# Reading a Nanobody Interface on a ThiS Family Protein

## The two chains and the site

Target, a ThiS family protein from Planctomycetaceae (possibly one domain of it): MPRVFIPPHVRRLVDGQKQIEVEGSTVEKLVSNLDAQYPGVREVLCLDGALKPGLAVAVDGSMSNRGLHQSVKQESEVHFLPAVGGG

Binder, the starting nanobody: QVQLQESGGGLVQAGGSLKLSCTASGLGFDYFGMGWFRQIARKKREFVASIDPDGDYTNYLDSVKGRFIISRDDAKNTLYLQMNSLKPEDTAVYYCAALLGTLRRPPPGQVAYWGQGTQVTVSS

Folding the sequences together gives this model.
């Protein structure tokens, strides 16, 4: 199963867990399955069908403009990070 | 702006110890896996050690395993590398890095931010 690293601002919604294995072939499916188990997760991570402004996602060390649509493999690591922008 | 600042480098005799520090500013430090890399004269930077965002999982280059200890203090936004039993071949510029992943060695090839580097010189 993919391993989702829970960002600090979400951890209280998932009983303080720092990492959760969750099924899904895209980031969107991972978020939906997390929210099904831990209500409120989707609302904290997403706005209007996309990641919230200022939040980005890396899958296996790779970021892209696809956001929630990024593909996820069975052994993938998924990290939600502050959007990495220069000043 | 994001800044990673290394300190603690210097000259040490073989068999000695040094502790490197890397202080982060402008970074959501506890969101990131962190790592140390080193560059031996004009070679590619090589992975040395990494620690995941929650501090529970670490990886090491085989040649430093058992001698180097990576740790983090999220309250101080600081990454550490305790280097023991230093050898002349450990002579390098050591770089702090904020990572986009945590479980690969070398890192998944993606570093979000690099530090400026600190020189470690181990005399024979």
């Amino acid at each position: 199963m993919p391993r989702v690293f829970i960002p600090p601002h979400v951890r209280r919604l998932v009983d303080g867990q720092k990492q959760i294995e969750v099924e899904g072939s895209t980031v969107e499916k991972l978020v939906s399955n997390l929210d099904a188990q831990y209500p409120g997760v989707r609302e904290v991570l997403c706005l209007d069908g996309a990641l919230k402004p200022g939040l980005a996602v890396a899958v296996d060390g790779s970021m892209s403009n696809r956001g929630l649509h990024q593909s996820v493999k069975q052994e993938s690591e998924v990290h939600f990070l502050p959007a990495v922008g220069g000043g | 702006q994001v800044q990673l600042q290394e300190s603690g480098g210097g000259l040490v005799q073989a068999g000695g110890s040094l502790k490197l520090s890397c202080t982060a500013s402008g970074l959501g430090f506890d969101y990131f896996g962190m790592g140390w890399f080193r560059q031996i004269a004009r070679k590619k930077r090589e992975f040395v050690a990494s620690i995941d965002p929650d501090g529970d999982y670490t990886n090491y280059l085989d040649s430093v395993k058992g001698r180097f200890i990576i740790s983090r203090d999220d309250a101080k936004n600081t990454l550490y590398l305790q280097m023991n039993s230093l050898k002349p071949e450990d002579t390098a510029v050591y770089y702090c890095a904020a990572l986009l992943g945590t479980l690969r060695r070398p890192p998944p090839g993606q570093v979000a931010y690099w530090g400026q580097g600190t020189q470690v010189t181990v005399s024979s």

ThiS family proteins are small, and the best-known members carry sulfur in biosynthesis. Residue numbers here simply count along each chain, so the nanobody numbers follow no antibody scheme.

All of this is computed: a model predicts the structures and also judges how good each interface looks, and no assay stands behind either.

The site combines greasy and charged surface. Target residues Pro7, Pro8, Leu81 and Pro82 form a nonpolar patch with His9 beside them. Phe5 and His79 offer rings, Gly61 and Met63 lie in a loop, and Lys18, Glu77 and Asp60 bring charge.

In the starting pose, the binder's first loop covers the proline patch through Asp30, Tyr31 and Phe32. Its second loop places Pro53 near Phe5 and His79, and Asp54 near Lys18 and Gln19. Its third loop sets Leu100 against Gly61 and Met63, while Thr102 hydrogen-bonds to Glu77.

Each design below changes one or two binder residues of the best design so far.

## The first loop and the far end of the third

The first design puts methionine in place of Tyr31 and tyrosine in place of Leu100. Tyr31 rests on Pro7, Pro8, His9, Leu81 and Pro82 and hydrogen-bonds to His9; Leu100 sits against Gly61 and Met63. Computed binding goes down sharply, and the starting design stays the best. The model finds no placement it trusts, so there are no new contacts to read. Methionine is greasy but has neither ring nor hydroxyl, which may be part of the problem; the pair can't be separated.

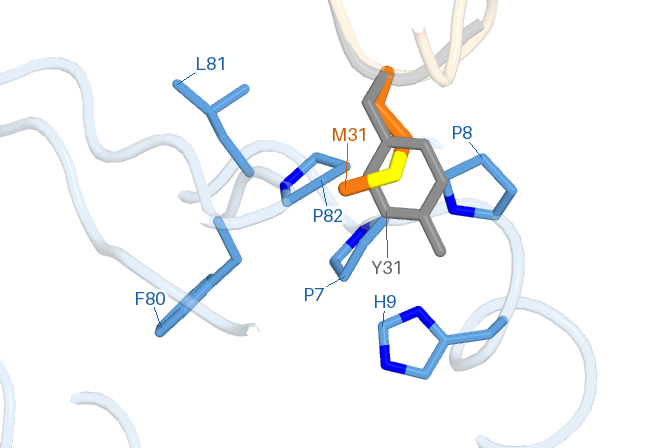
Methionine in place of Tyr31, laid onto the earlier design's pose, with the old side chain gray, the new one orange and target residues including Pro8, His9 and Pro82 blue. Here and below, any dashes link polar atoms that lie close in one sampled model; a bond that most other predictions lack is treated as absent in the text.

The next design has glutamate in place of Tyr113, which lies against the target's Val84. This replacement is predicted to weaken binding, and the best design so far is unchanged. Glu113 only grazes Val84 and Gly85, and elsewhere Pro53 loses His79. A charged side chain is probably a poorer neighbor for nonpolar valine than an aromatic one.

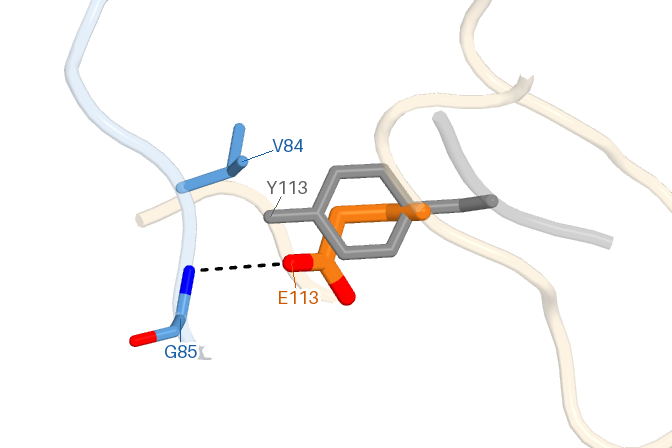
Glutamate in place of Tyr113, near the target's Val84 and Gly85.

## The second loop

Here asparagine stands in place of Asp52, whose contact with the target's Phe5 and Gln19 is only slight. The replacement is expected to reduce affinity, so it is not kept. Asn52 has no lasting contact, and the whole pose shifts: Tyr31 no longer rests on His9, Pro53 leaves His79, and Asp54 loses its hydrogen bond to Gln19. The two side chains are close in size, so the lost negative charge may matter, though the contacts don't show how.

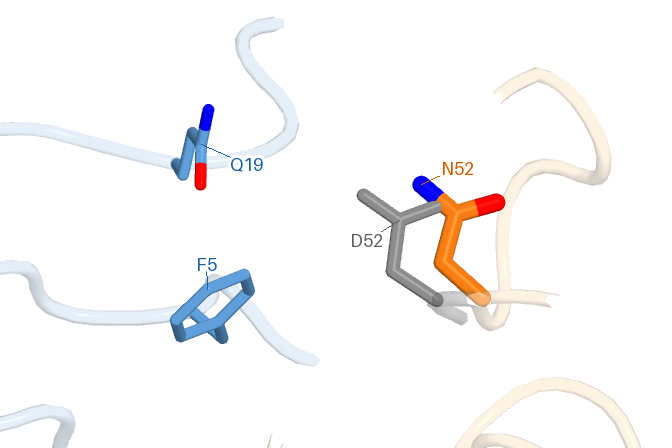
Asparagine in place of Asp52, near the target's Phe5 and Gln19.

Another design carries asparagine in place of Pro53 and methionine in place of Gln110. Pro53 lies against Phe5 and His79; Gln110 lightly touches Gly61 and Ser62. Together they lower computed binding by a wide margin, and the best design so far stands. Asn53 keeps Phe5 but not His79, while Met110 settles on Gly61. The pose moves as well. Tyr31 gains Ile6 and a hydrogen bond to the backbone of Phe80, and Leu100 gains His79, but Asp30 leaves Pro8 and Tyr31 gives up His9 entirely. The new contacts evidently don't compensate, and neither replacement can be blamed alone.

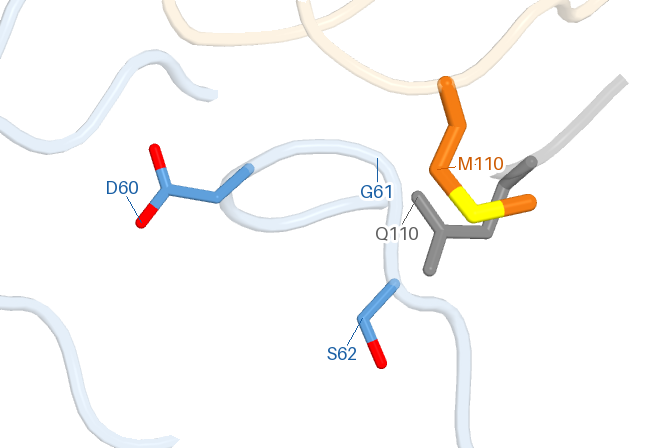
Methionine in place of Gln110, near the target's Asp60, Gly61 and Ser62.

Next come lysine in place of Tyr31 and glutamate in place of Asp54. Tyr31 still has its broad contact with the proline patch and His9; Asp54 lies along Lys18 and hydrogen-bonds to Gln19. Binding is predicted to weaken greatly, and neither change is carried forward. Again no reliable pose emerges. Glu54 keeps the acid's charge, whereas Lys31 loses the ring and adds positive charge in a region that includes Arg11, so position 31 is the likelier culprit, though this pair doesn't prove it.

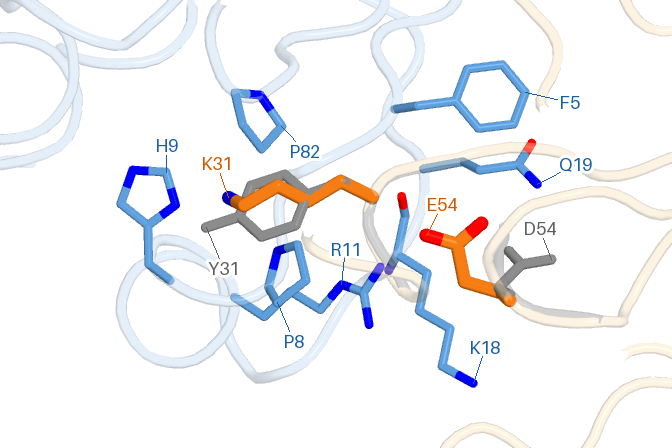
Lysine in place of Tyr31 and glutamate in place of Asp54, laid onto the earlier design's pose, with target residues including Pro8, His9, Lys18 and Gln19.

## Leu100 and its neighbors in the third loop

This design pairs aspartate in place of Tyr31 with isoleucine in place of Leu100. The old residues are the tyrosine on the proline patch and the leucine against Gly61 and Met63. Affinity is expected to fall steeply, and the starting design remains the reference. The model offers no dependable arrangement. A small, charged aspartate is a poor substitute for an aromatic ring on a nonpolar patch, which may contribute, but the leucine changes too.

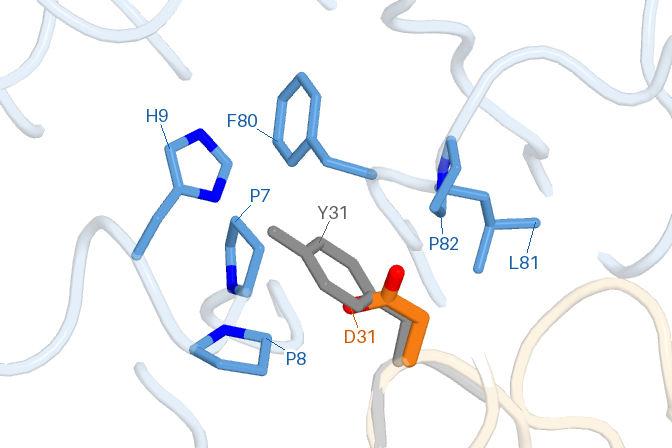
Aspartate in place of Tyr31, laid onto the earlier design's pose, with target residues including Pro7, Pro8, His9 and Pro82.

Alanine in place of Leu100, on its own, tests that position directly. The leucine touches Gly61 and Met63. Computed binding goes down, and leucine stays. Ala100 still reaches Gly61 but not Met63. Asp56 gains a salt bridge with Lys18, while Pro53 loses His79 and Asp54 loses its hydrogen bond to Gln19. Alanine is probably too small to fill the leucine's space.

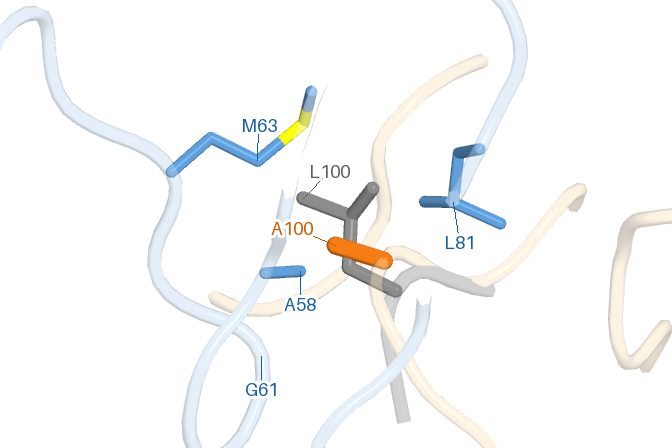
Alanine in place of Leu100, near the target's Ala58, Gly61, Met63 and Leu81.

A further design has leucine in place of Arg104, which makes only light contact with the target's Glu77. The replacement is predicted to weaken binding severely, and the arginine is retained. No trustworthy pose remains to examine. Removing a positive charge close to Glu77 could well be costly, even though the visible contact is small.

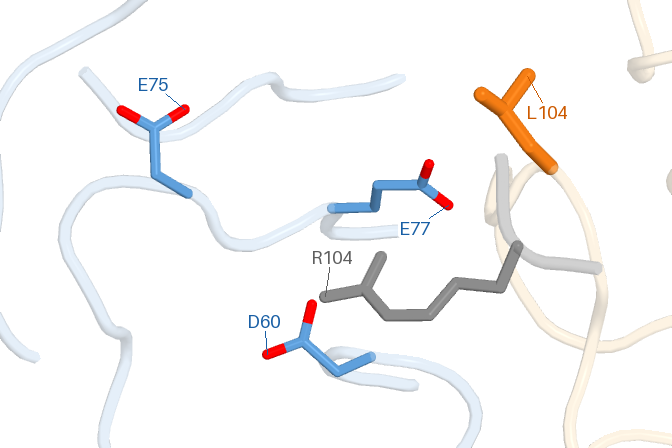
Leucine in place of Arg104, laid onto the earlier design's pose, near the target's Asp60, Glu75 and Glu77.

Then glycine takes the place of Leu100 and asparagine the place of Tyr113. The leucine sits on Gly61 and Met63, the tyrosine on Val84. Computed binding drops a long way, and the best design so far is still the starting one. The model can't place the binder with any assurance. Both replacements remove nonpolar bulk, a plausible shared cause, and their shares can't be told apart.

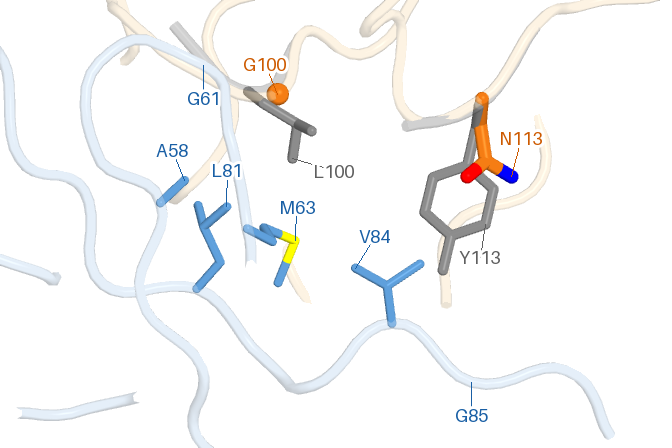
Glycine in place of Leu100 and asparagine in place of Tyr113, laid onto the earlier design's pose, with target residues including Gly61, Met63 and Val84.

## The first loop over the proline patch

Tyrosine in place of Asp30 and isoleucine in place of Tyr31 come together. Asp30 rests on Pro8, and Tyr31 covers the patch and bonds to His9. The pair is expected to reduce affinity greatly, and both original residues stay. The predicted pose is too uncertain to interpret. Isoleucine is nonpolar but not aromatic, so moving the ring one position along the loop apparently doesn't replace Tyr31.

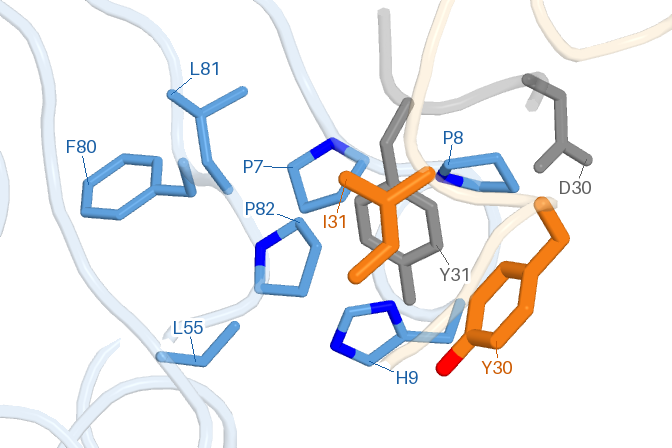
Isoleucine in place of Tyr31 and tyrosine in place of Asp30, with target residues including Pro7, Pro8, His9 and Pro82.

The following design places tyrosine in place of Phe32 and isoleucine in place of Leu103. Phe32 lies on Leu81 and Pro82; Leu103 lies along Glu77. Binding is predicted to weaken, and the design is set aside. Tyr32 keeps both contacts and adds a hydrogen bond to the backbone of Pro82, but Ile103 merely brushes Asp60. The loss of Glu77 at position 103 may outweigh the new bond, though the two effects aren't separated.

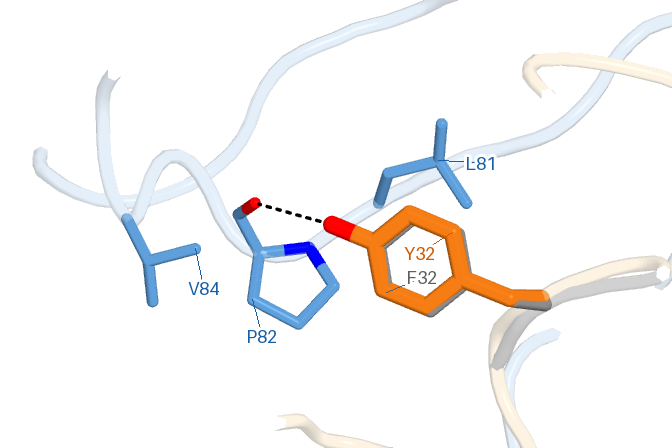
Tyrosine in place of Phe32, near the target's Leu81, Pro82 and Val84.

## The middle of the third loop and the edge of the first

Serine in place of Gly101 is next. The glycine lightly touches Gly61, Glu77 and His79. Computed binding stays about level, so the best design so far is kept. Ser101 now rests on Glu77, and Leu103 reaches Phe5. A side chain this small may add too little to matter.

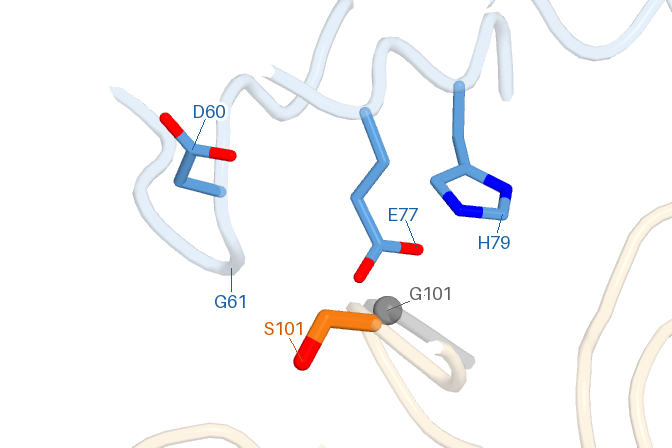
Serine in place of Gly101, near the target's Asp60, Gly61, Glu77 and His79.

Valine in place of Asp30 changes a residue that lies on Pro8. Affinity is expected to go down, and aspartate remains. Val30 touches the same proline, so contacts alone don't explain the result. The loss of negative charge is one possible reason.

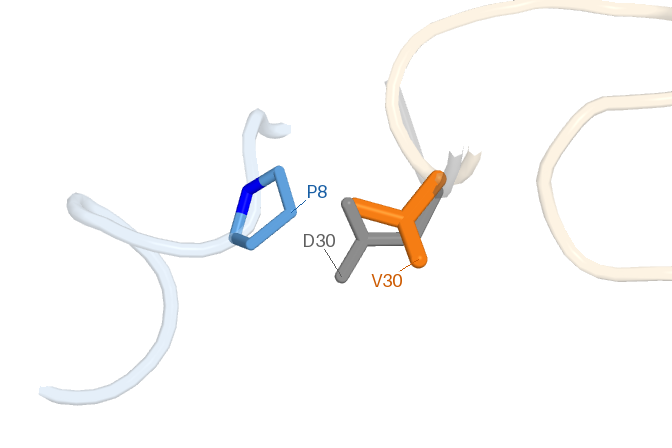
Valine in place of Asp30, near the target's Pro8.

Glycine in place of Pro107 alters the middle of three consecutive prolines, a residue with no lasting contact with the target. The replacement is predicted to strengthen binding and becomes the best design so far. Gly107 doesn't touch the target either. Glycine is more flexible than proline, so the loop may settle more easily, but the contacts don't show this.

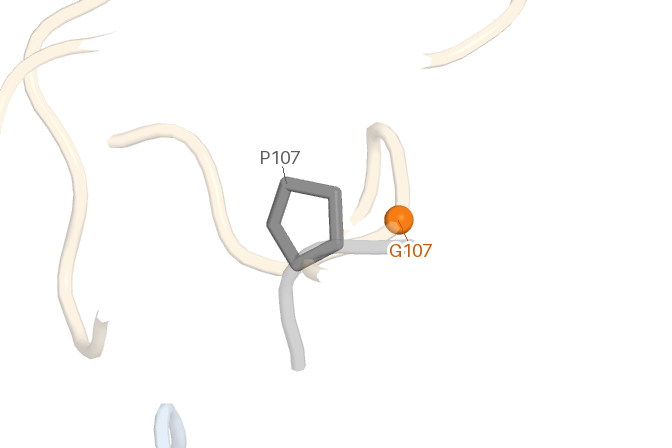
Glycine in place of Pro107, with the old binder laid onto the new pose and no target residue close enough to be drawn.

With Gly107 in place, methionine replaces Asp30, again a residue resting on Pro8. Computed binding falls heavily, and the Gly107 design stays in front. Met30 keeps Pro8, and Asp56 gains a salt bridge with Lys18, but Tyr31 loses Leu81 and Pro53 loses both Phe5 and His79. As with valine, the missing acid may be the cause.

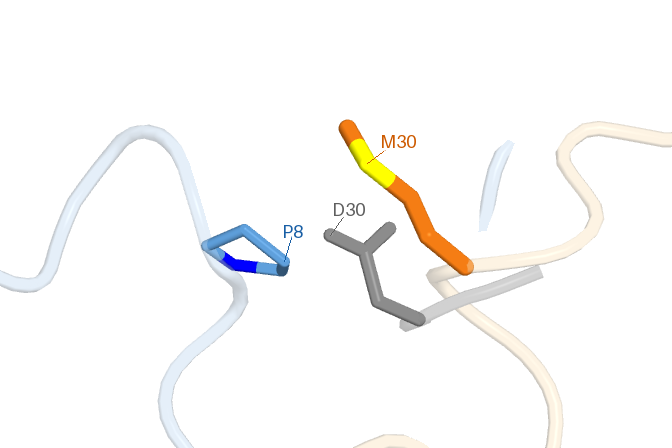
Methionine in place of Asp30, near the target's Pro8.

Isoleucine in place of Gly101 returns to a position that only skims Gly61, Glu77 and His79. Computed binding goes up, and this design, which also has Gly107, becomes the best so far. Ile101 lies against Asp60 and Gly61. Its larger side chain probably covers surface that glycine leaves open.

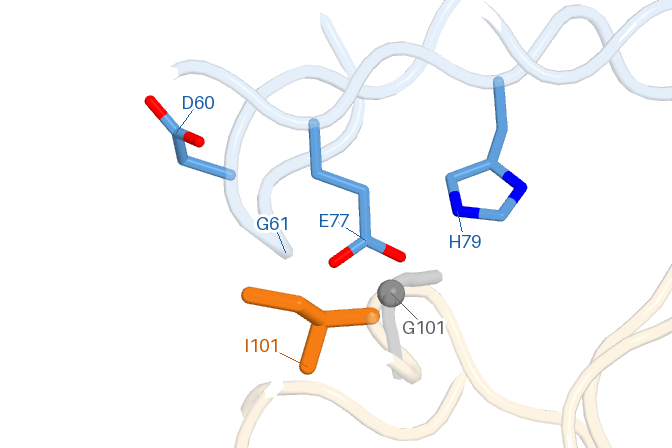
Isoleucine in place of Gly101, near the target's Asp60, Gly61, Glu77 and His79.

On that background, tryptophan goes in place of Gly28 and asparagine in place of Leu103. Gly28 has no steady contact; Leu103 lies on Phe5 and Glu77, and its backbone hydrogen-bonds to Glu77. The pair is predicted to strengthen binding and is carried forward. Trp28 spreads over Pro7, Pro8, His9, Leu81 and Pro82. Asn103 keeps Glu77 and the backbone bond but gives up Phe5. As the pose shifts, Asp30 trades Pro8 for a salt bridge with Arg11, and Tyr31 leaves Pro8 and its bond to His9 for Phe5, including a hydrogen bond to that residue's backbone. A broad aromatic ring suits a proline patch, so tryptophan is a likely contributor, but the pair doesn't isolate it.

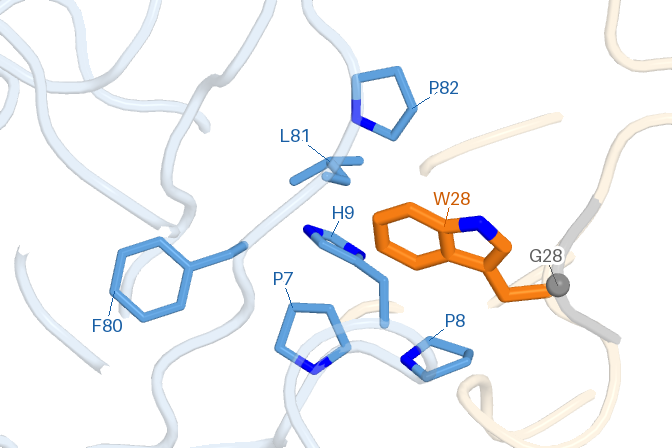
Tryptophan in place of Gly28, with the old binder laid onto the new pose, near target residues including Pro7, Pro8, His9 and Pro82.

## The final design

The last design is the best overall, with computed binding far above the start. It carries Trp28, Ile101, Asn103 and Gly107.

Final binder: QVQLQESGGGLVQAGGSLKLSCTASGLWFDYFGMGWFRQIARKKREFVASIDPDGDYTNYLDSVKGRFIISRDDAKNTLYLQMNSLKPEDTAVYYCAALLITNRRPGPGQVAYWGQGTQVTVSS

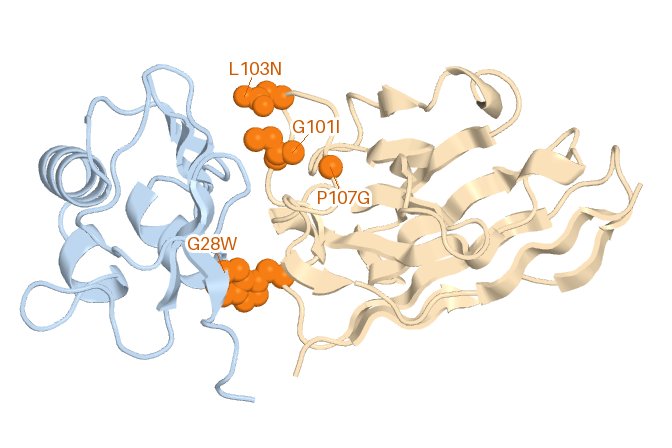
The whole final complex, with the target pale blue, the binder pale orange and the side chains that differ from the start shown as orange spheres.

## What this target wants from a binder

The predictions favor aromatic cover on the patch of Pro7, Pro8, Leu81 and Pro82. Trp28 provides it in the final design, while Tyr31 turns toward Phe5, Ile6 and Phe80. Every design that replaces Tyr31 scores far worse, whether with a greasy or a charged residue, though always alongside a second change. Keeping the tyrosine is the safer choice.

At position 30 they favor an acid, which finally pairs with Arg11. Valine and methionine each weaken predicted binding on their own.

In the third loop, position 100 wants leucine's bulk: alanine alone is worse, and the other replacements fail in pairs. Position 101 gains from isoleucine but not from serine. Arg104 is best left alone, as is Tyr113, where glutamate weakens predicted binding. At position 103, asparagine is tolerated beside Trp28, but its own effect is unknown. Gly107 helps without touching the target, a reminder that loop residues can matter indirectly.

In the second loop, Asp52 looks worth keeping. The evidence on Pro53 and Asp54 is weaker, since each changes only together with another residue.

What to avoid, then, is trimming nonpolar bulk at position 100, removing charge at positions 30, 52 or 104, and giving up the ring at position 31.